Interviewer: The target is bacterial NrdH-redoxin: MSPPQNVKKPLLSAGNWANQPPAHRVTLLTKDGCHLCEDARAVVTAACRDTGSEFTEVDITTDSALLRDYANYIPVVFVDGAPWDQLRIDEQRLRNMLG

The starting design is a nanobody: QVQLVESGGGLVQAGDSLRLSCAASGRTSSIKTMAWFRQAPGKEREFVAAIGWSSDDTYYADSVRGRFTISKDNAKNTVNLRMNSLKSEDTAIYYCAAMSFNSPDGIGNENLYYYWGQGTQVTVSS

Co-folded model of the target and the binder:
Amino acid sequence: MSPPQNVKKPLLSAGNWANQPPAHRVTLLTKDGCHLCEDARAVVTAACRDTGSEFTEVDITTDSALLRDYANYIPVVFVDGAPWDQLRIDEQRLRNMLG
Amino acid sequence: QVQLVESGGGLVQAGDSLRLSCAASGRTSSIKTMAWFRQAPGKEREFVAAIGWSSDDTYYADSVRGRFTISKDNAKNTVNLRMNSLKSEDTAIYYCAAMSFNSPDGIGNENLYYYWGQGTQVTVSS
Repeated sequence: MSPPQNVKKPLLSAGNWANQPPAHRVTLLTKDGCHLCEDARAVVTAACRDTGSEFTEVDITTDSALLRDYANYIPVVFVDGAPWDQLRIDEQRLRNMLG
Repeated sequence: QVQLVESGGGLVQAGDSLRLSCAASGRTSSIKTMAWFRQAPGKEREFVAAIGWSSDDTYYADSVRGRFTISKDNAKNTVNLRMNSLKSEDTAIYYCAAMSFNSPDGIGNENLYYYWGQGTQVTVSS
């Protein structure tokens, strides 16, 4: 039995990284004309800067699978490959996750 | 971070009832919604039912409404699925899943769920 195309995994133990825990990778899904995306971008940018996390923004109109799966739910924040929050991003909760 | 473990699957006859449980452990304070999905052989995984962790709102796929009941025990960090009047088309692997935010309009969108269990097999014979 294989799970279908679900790539969501628990974070690996930090035991494989001798001197520091793995940095978190944060992805924000957005598109043009998304009025909540500006506020979300600001929150995520600041949280990632302050916690040393990587930040990538992806425009879902450039990927048909992302558009199909997320267009009605953006902005969506992913942490380490899995969805974490959407729309109006809870900054404190995100910082607690990353920090 | 959060671990989900399903239990209660098995082989039953059509018309029988079965109860699935999903135990959550780890950083469970991040859970806002718990749900069940299922996947029959050769088919895409589909939404079955969900429950809000604080709101107690429940959601059901049309194919199970009236037959299945989702419930939770916040003190034990468990979610249960009581499945009544089982049919052969309910045969599937049932997965517990958790979402880290509230998304009523996205409750059935598996791409919004962060944590997943390994699944438990339910087989309903005629």

How does it sit on the target?

Designer: Mostly through its CDR3 loop. With each chain numbered sequentially, binder F101 lies against the target strand from P83 to Q86, and binder S30, S100 and Y114 gather around target W84. Binder S103 hydrogen-bonds to target Q86. Binder N109, N111 and L112 cover a second patch, target D69, Y70 and Y73, while W116 in the nanobody's framework meets target N6 and K8. All structures and binding effects here come from computation, not experiment.

Interviewer: With that as the baseline, should the binder edit F101S make binding worse?

Designer: Yes, far worse in the prediction. The phenylalanine covers target P83, W84, D85 and Q86, and with serine no reliable pose emerges. Such a small side chain probably cannot replace the ring's packing.

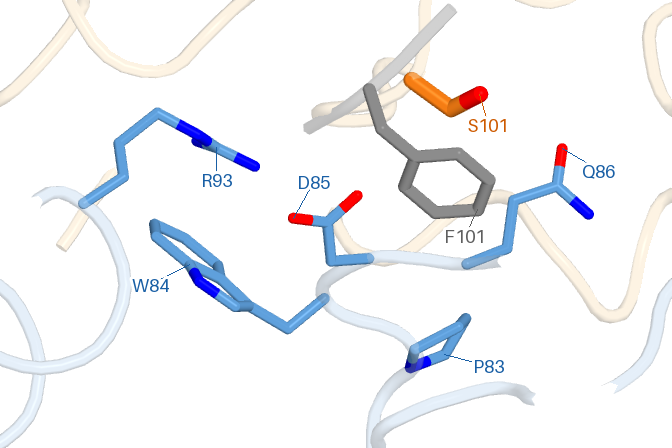
F101S is laid onto the earlier pose near target P83 to Q86, with the old side chain gray, the new one orange and target residues blue. Here and below, any dashes link polar atoms that lie close in one sampled model; the text follows the consensus of the predictions, so the two can differ.

Interviewer: What is the net effect of N111D?

Designer: A large predicted loss. The asparagine rests on target D69 and Y70, its backbone hydrogen-bonding to Y70. The variant cannot be placed confidently, perhaps because aspartate brings a negative charge beside D69.

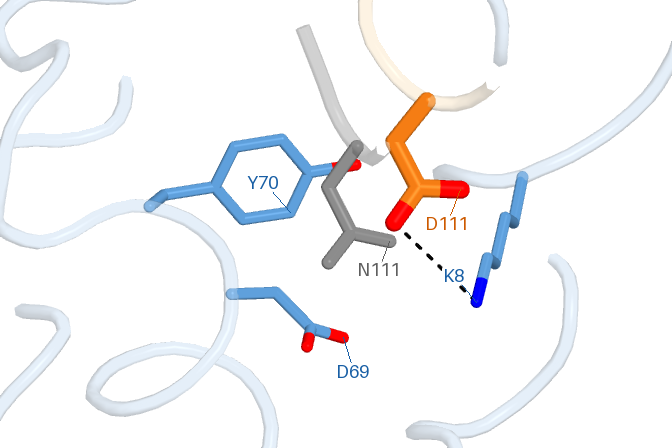
N111D is shown with target K8, D69 and Y70.

Interviewer: Would D105I hold the target more firmly?

Designer: No, it is expected to hold far less firmly. This CDR3 aspartate only grazes target Y73, yet isoleucine leaves the pose uncertain. That slight contact does not explain the loss.

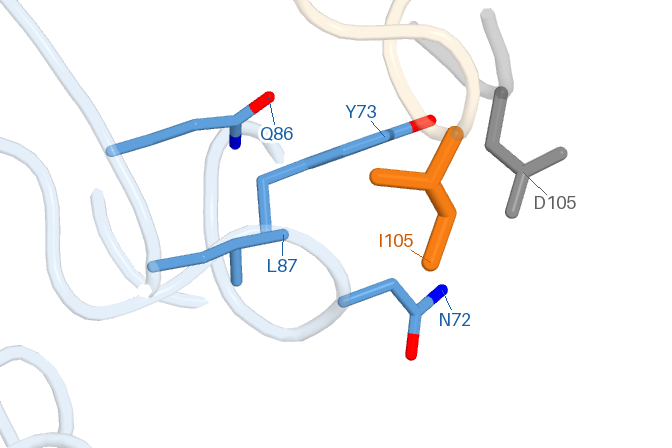
D105I is shown with target N72, Y73, Q86 and L87.

Interviewer: If the baseline acquires Y113S, which way does binding move?

Designer: Sharply downward, as modelled, with no dependable pose. The tyrosine hardly reaches target P83, so its ring may matter more for supporting CDR3 itself.

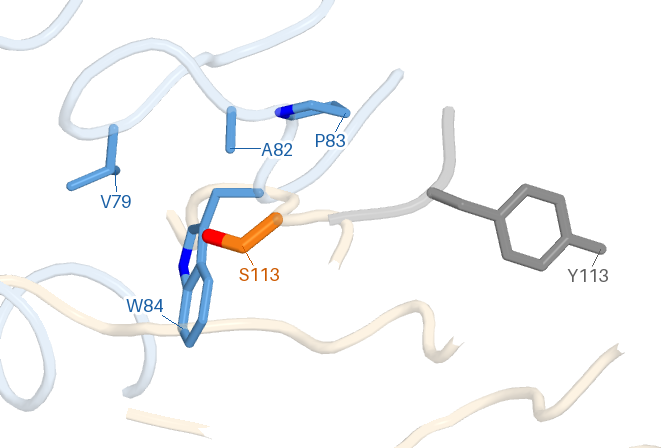
Y113S is overlaid on the earlier pose near target A82, P83 and W84.

Interviewer: Should L112Y bind worse than the baseline?

Designer: Yes, the prediction is much worse. Leucine nestles against target Y70 and Y73, whereas the tyrosine design finds no convincing placement. Its longer, rigid side chain may not fit against those rings.

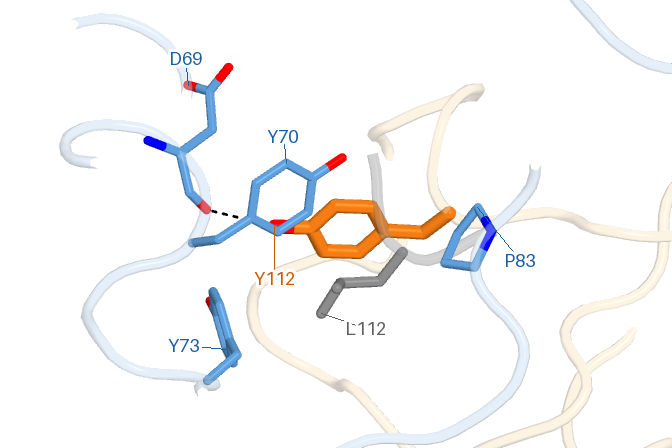
L112Y is shown with target Y70 and Y73.

Interviewer: What does G106K do overall?

Designer: It brings a large computed loss. This CDR3 glycine just brushes target Y73, and with lysine the pose is unresolved. The loop may need glycine's small size or backbone freedom.

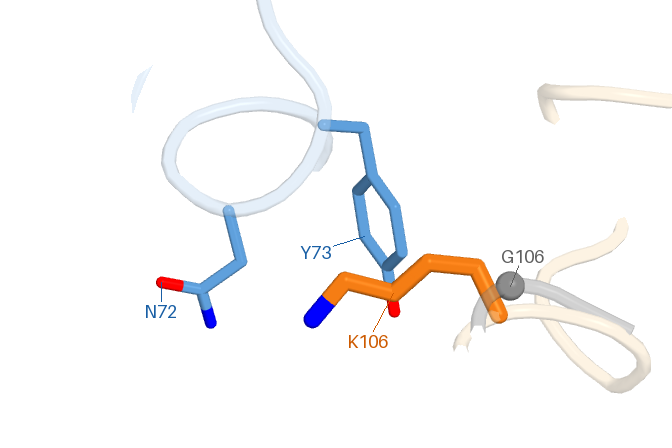
G106K is laid onto the earlier pose near target N72 and Y73.

Interviewer: Would S100L give a firmer hold?

Designer: Yes, a far firmer predicted hold, and it becomes the baseline. Like serine, leucine contacts target W84 and hydrogen-bonds through its backbone to target R93, but its larger nonpolar surface probably suits tryptophan better. The pose shifts too: binder D105 gains a backbone hydrogen bond to target Y73, and binder S30 leaves target W84.

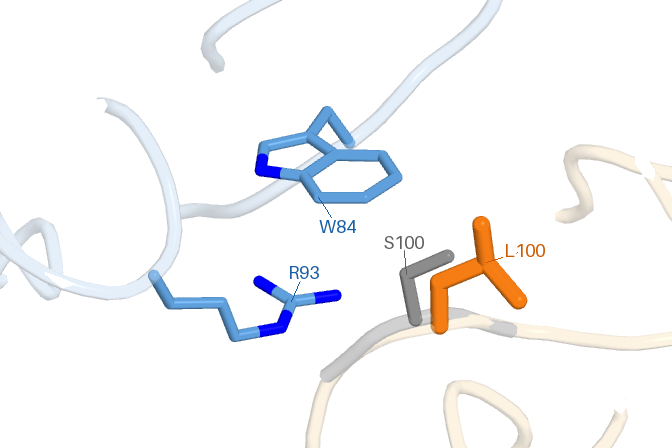
S100L is shown with target W84 and R93.

Interviewer: Where does D105A take binding from this new baseline?

Designer: Steeply downward, by prediction. The backbone hydrogen bond to target Y73 gives way to a glancing touch. Alanine has the same backbone groups, so the aspartate side chain may help position the loop.

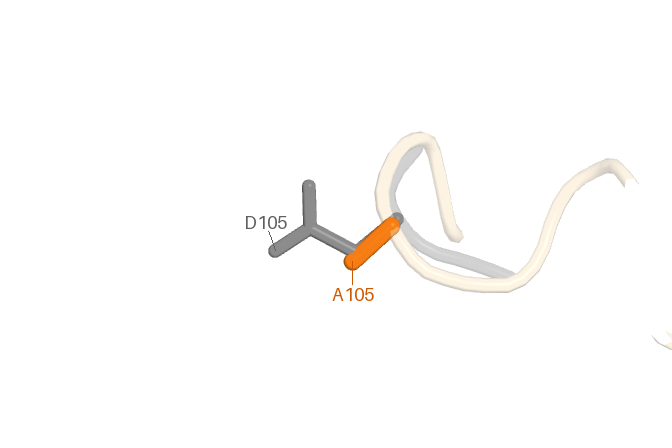
D105A is shown with no target residue near enough to draw.

Interviewer: Should we expect weaker binding from L100R?

Designer: Yes, much weaker in the model. Leucine's fit against target W84 is replaced by an uncertain pose. Arginine puts a positive charge near target R93, so repulsion is plausible.

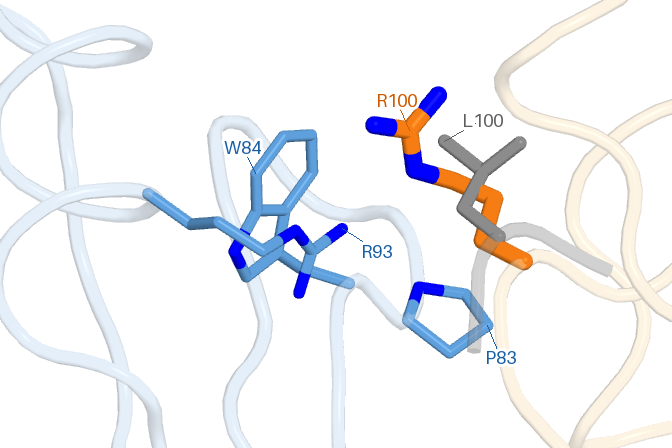
L100R is shown with target P83, W84 and R93.

Interviewer: What is the net result of F101E?

Designer: A heavy predicted loss, without a trustworthy pose. The ring spanning target P83 to Q86 becomes a charged group, which is probably costly to shield from water against that strand.

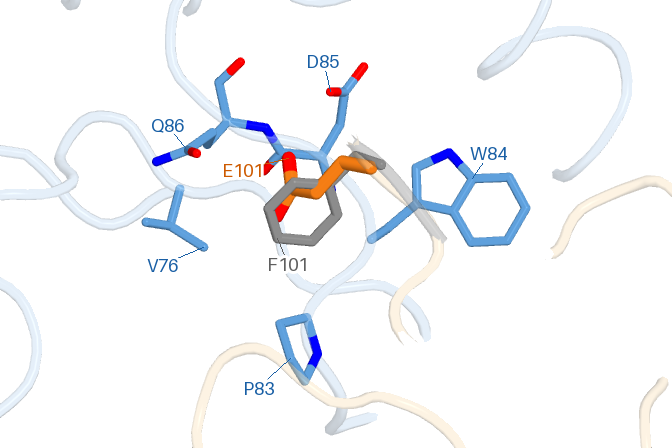
F101E is overlaid on the earlier pose near target V76 and P83 to Q86.

Interviewer: With L112N, would the binder grip more tightly?

Designer: No, far less tightly, as computed, and its placement becomes unclear. Asparagine is near leucine's size but polar, which suggests that target Y70 and Y73 need a nonpolar partner.

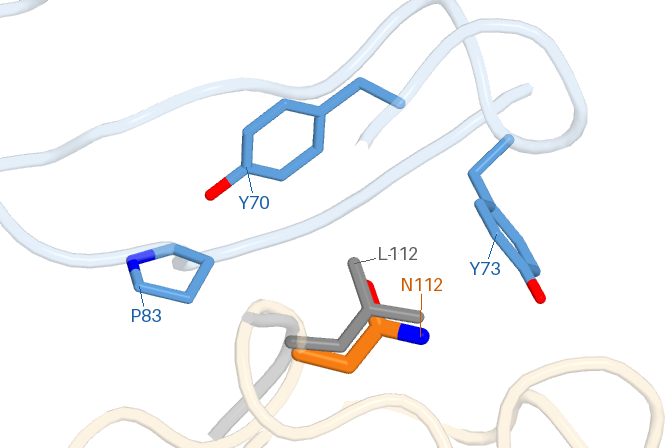
L112N is laid onto the earlier pose near target Y70, Y73 and P83.

Interviewer: Which direction does binding go with Y114M?

Designer: Far downward in the prediction. In this baseline, the tyrosine lies against target A82, P83 and W84 and hydrogen-bonds to the backbone of target V79. Methionine yields no reliable pose, perhaps because it takes up room without reproducing those interactions.

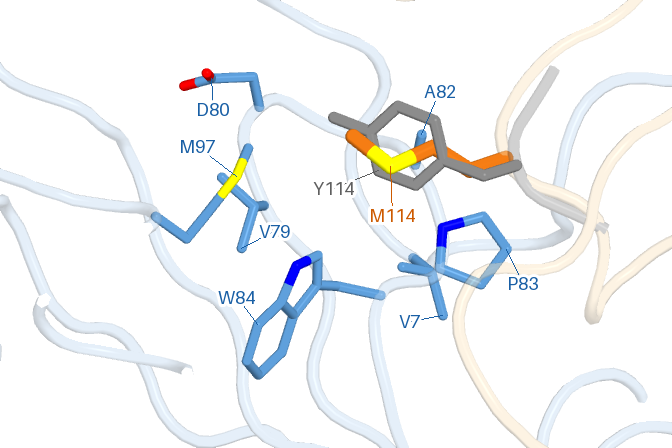
Y114M is shown with target V79, A82, P83 and W84.

Interviewer: Should the L100I design bind worse?

Designer: Yes, it is predicted to be far worse. Isoleucine keeps both the contact with target W84 and the backbone bond to target R93. However, the pose shifts and binder Y114 loses its bond to target V79, which may account for part of the loss.

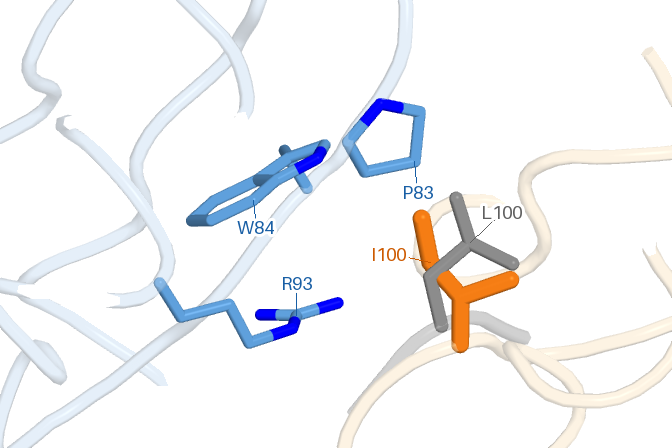
L100I is shown with target P83, W84 and R93.

Interviewer: On balance, what comes of Y114D?

Designer: A large modelled loss, with no settled pose. Aspartate removes the ring from target A82, P83 and W84, and its charge probably suits that largely nonpolar patch poorly, especially with target D80 nearby.

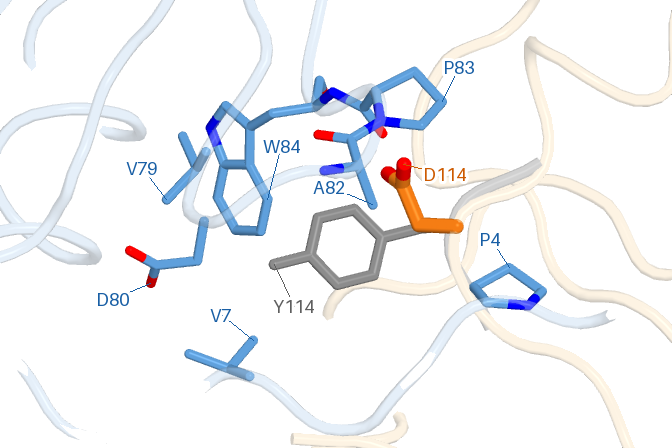
Y114D is overlaid on the earlier pose near target D80, A82, P83 and W84.

Interviewer: Would G106D strengthen the hold?

Designer: No, the expected hold is far weaker. Glycine's faint contact with target Y73 explains little, and the variant's pose is doubtful. Since both charges fare badly here, loop shape seems a likelier cause than electrostatics.

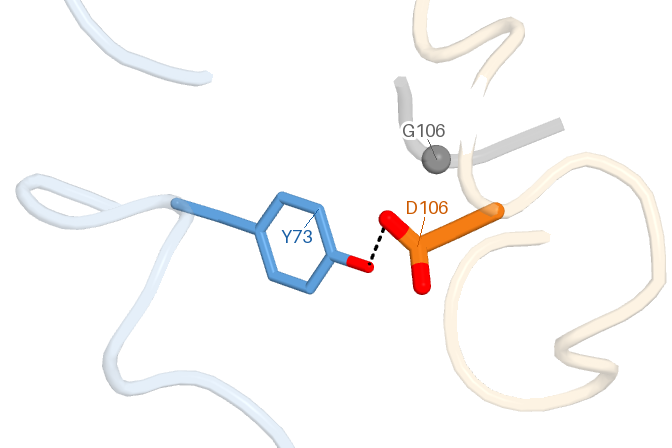
G106D is shown with target Y73.

Interviewer: Suppose the baseline takes F101N. Where does binding go?

Designer: Sharply down, the prediction says, with no clear placement. Asparagine is uncharged, so the common problem at this position appears to be losing the broad aromatic surface against target P83 to Q86.

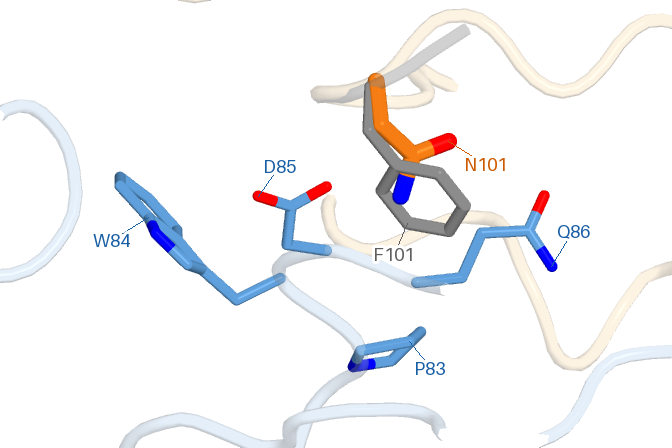
F101N is laid onto the earlier pose near target P83 to Q86.

Interviewer: Should S103T fall below the baseline?

Designer: Yes, far below in predicted binding. Threonine preserves serine's hydrogen bond to target Q86, but binder D105 loses its backbone bond to target Y73. The extra methyl group may disturb the neighbouring stretch of loop.

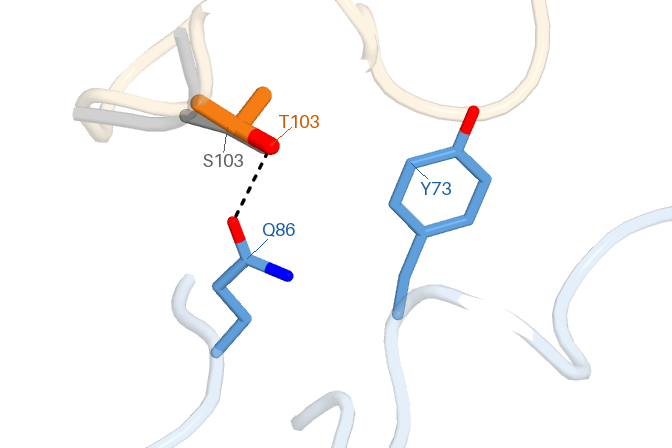
S103T is shown with target Y73 and Q86.

Interviewer: What is the net effect of Y114G?

Designer: A predicted gain, so it joins S100L in the baseline. Glycine gives up tyrosine's bond to target V79 and its contact with target W84, and only skims A82 and P83. The pose shifts: binder Y115 settles on target A82, binder N111 gains a hydrogen bond to target D69, and binder D105 loses its bond to target Y73. Removing the side chain may permit a rearrangement that methionine and aspartate do not.

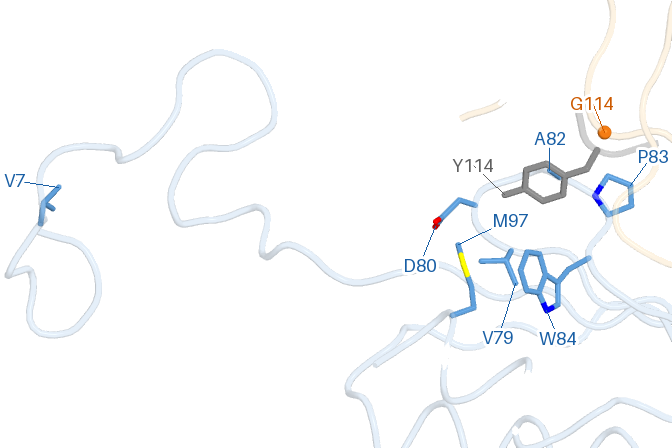
Y114G is shown with target V79, A82, P83 and W84.

Interviewer: Would L100V make this baseline hold more firmly?

Designer: No, about as firmly by prediction, so leucine stays. Valine retains the packing against target W84 and the backbone bond to target R93, though binder N111 loses its bond to target D69. Valine branches like isoleucine, but the baselines differ, and the contacts do not settle why it is tolerated.

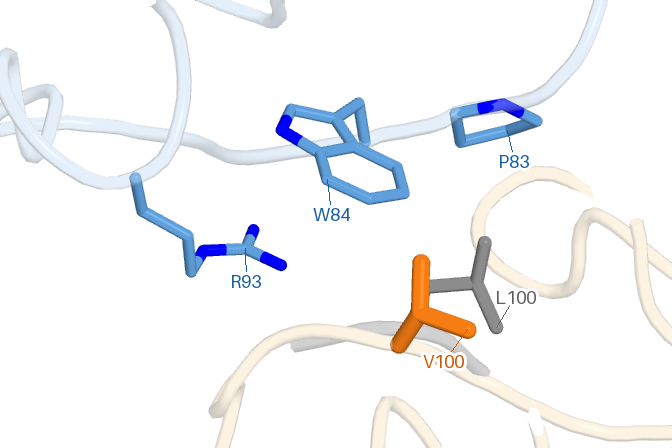
L100V is shown with target P83, W84 and R93.

Interviewer: Which design is best overall?

Designer: The one carrying S100L and Y114G, which has a confidently modelled interface and is predicted to bind far better than the start: QVQLVESGGGLVQAGDSLRLSCAASGRTSSIKTMAWFRQAPGKEREFVAAIGWSSDDTYYADSVRGRFTISKDNAKNTVNLRMNSLKSEDTAIYYCAAMLFNSPDGIGNENLYGYWGQGTQVTVSS

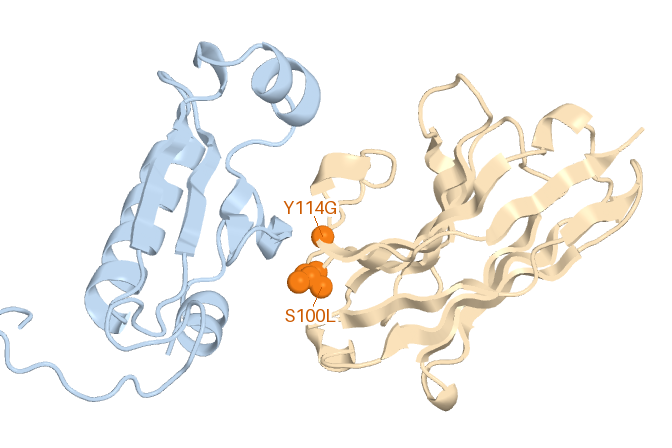
The final complex shows the target in pale blue and the binder in pale orange, with orange spheres marking S100L and Y114G.

Interviewer: What does this target want from a binder?

Designer: The predictions favor a CDR3 that covers two patches. At the target strand around W84, they favor aromatic F101 and a nonpolar binder residue 100, either leucine or, alongside G114, valine. Binder S103 bonds to target Q86, and with glycine at 114, binder Y115 reaches target A82. At target D69, Y70 and Y73, they favor the binder's nonpolar L112 and neutral, hydrogen-bonding N111, accompanied by N109.

They disfavor polar replacements at binder 101 and 112, aspartate at 111 or 114, methionine at 114, and arginine at 100. Binder K32 also sits near the like charge of target R93, but no edit tests it. Binder D105, G106 and Y113 look best left alone despite their sparse contacts, and even edits as mild as L100I and S103T can carry a large predicted cost while keeping their own contacts.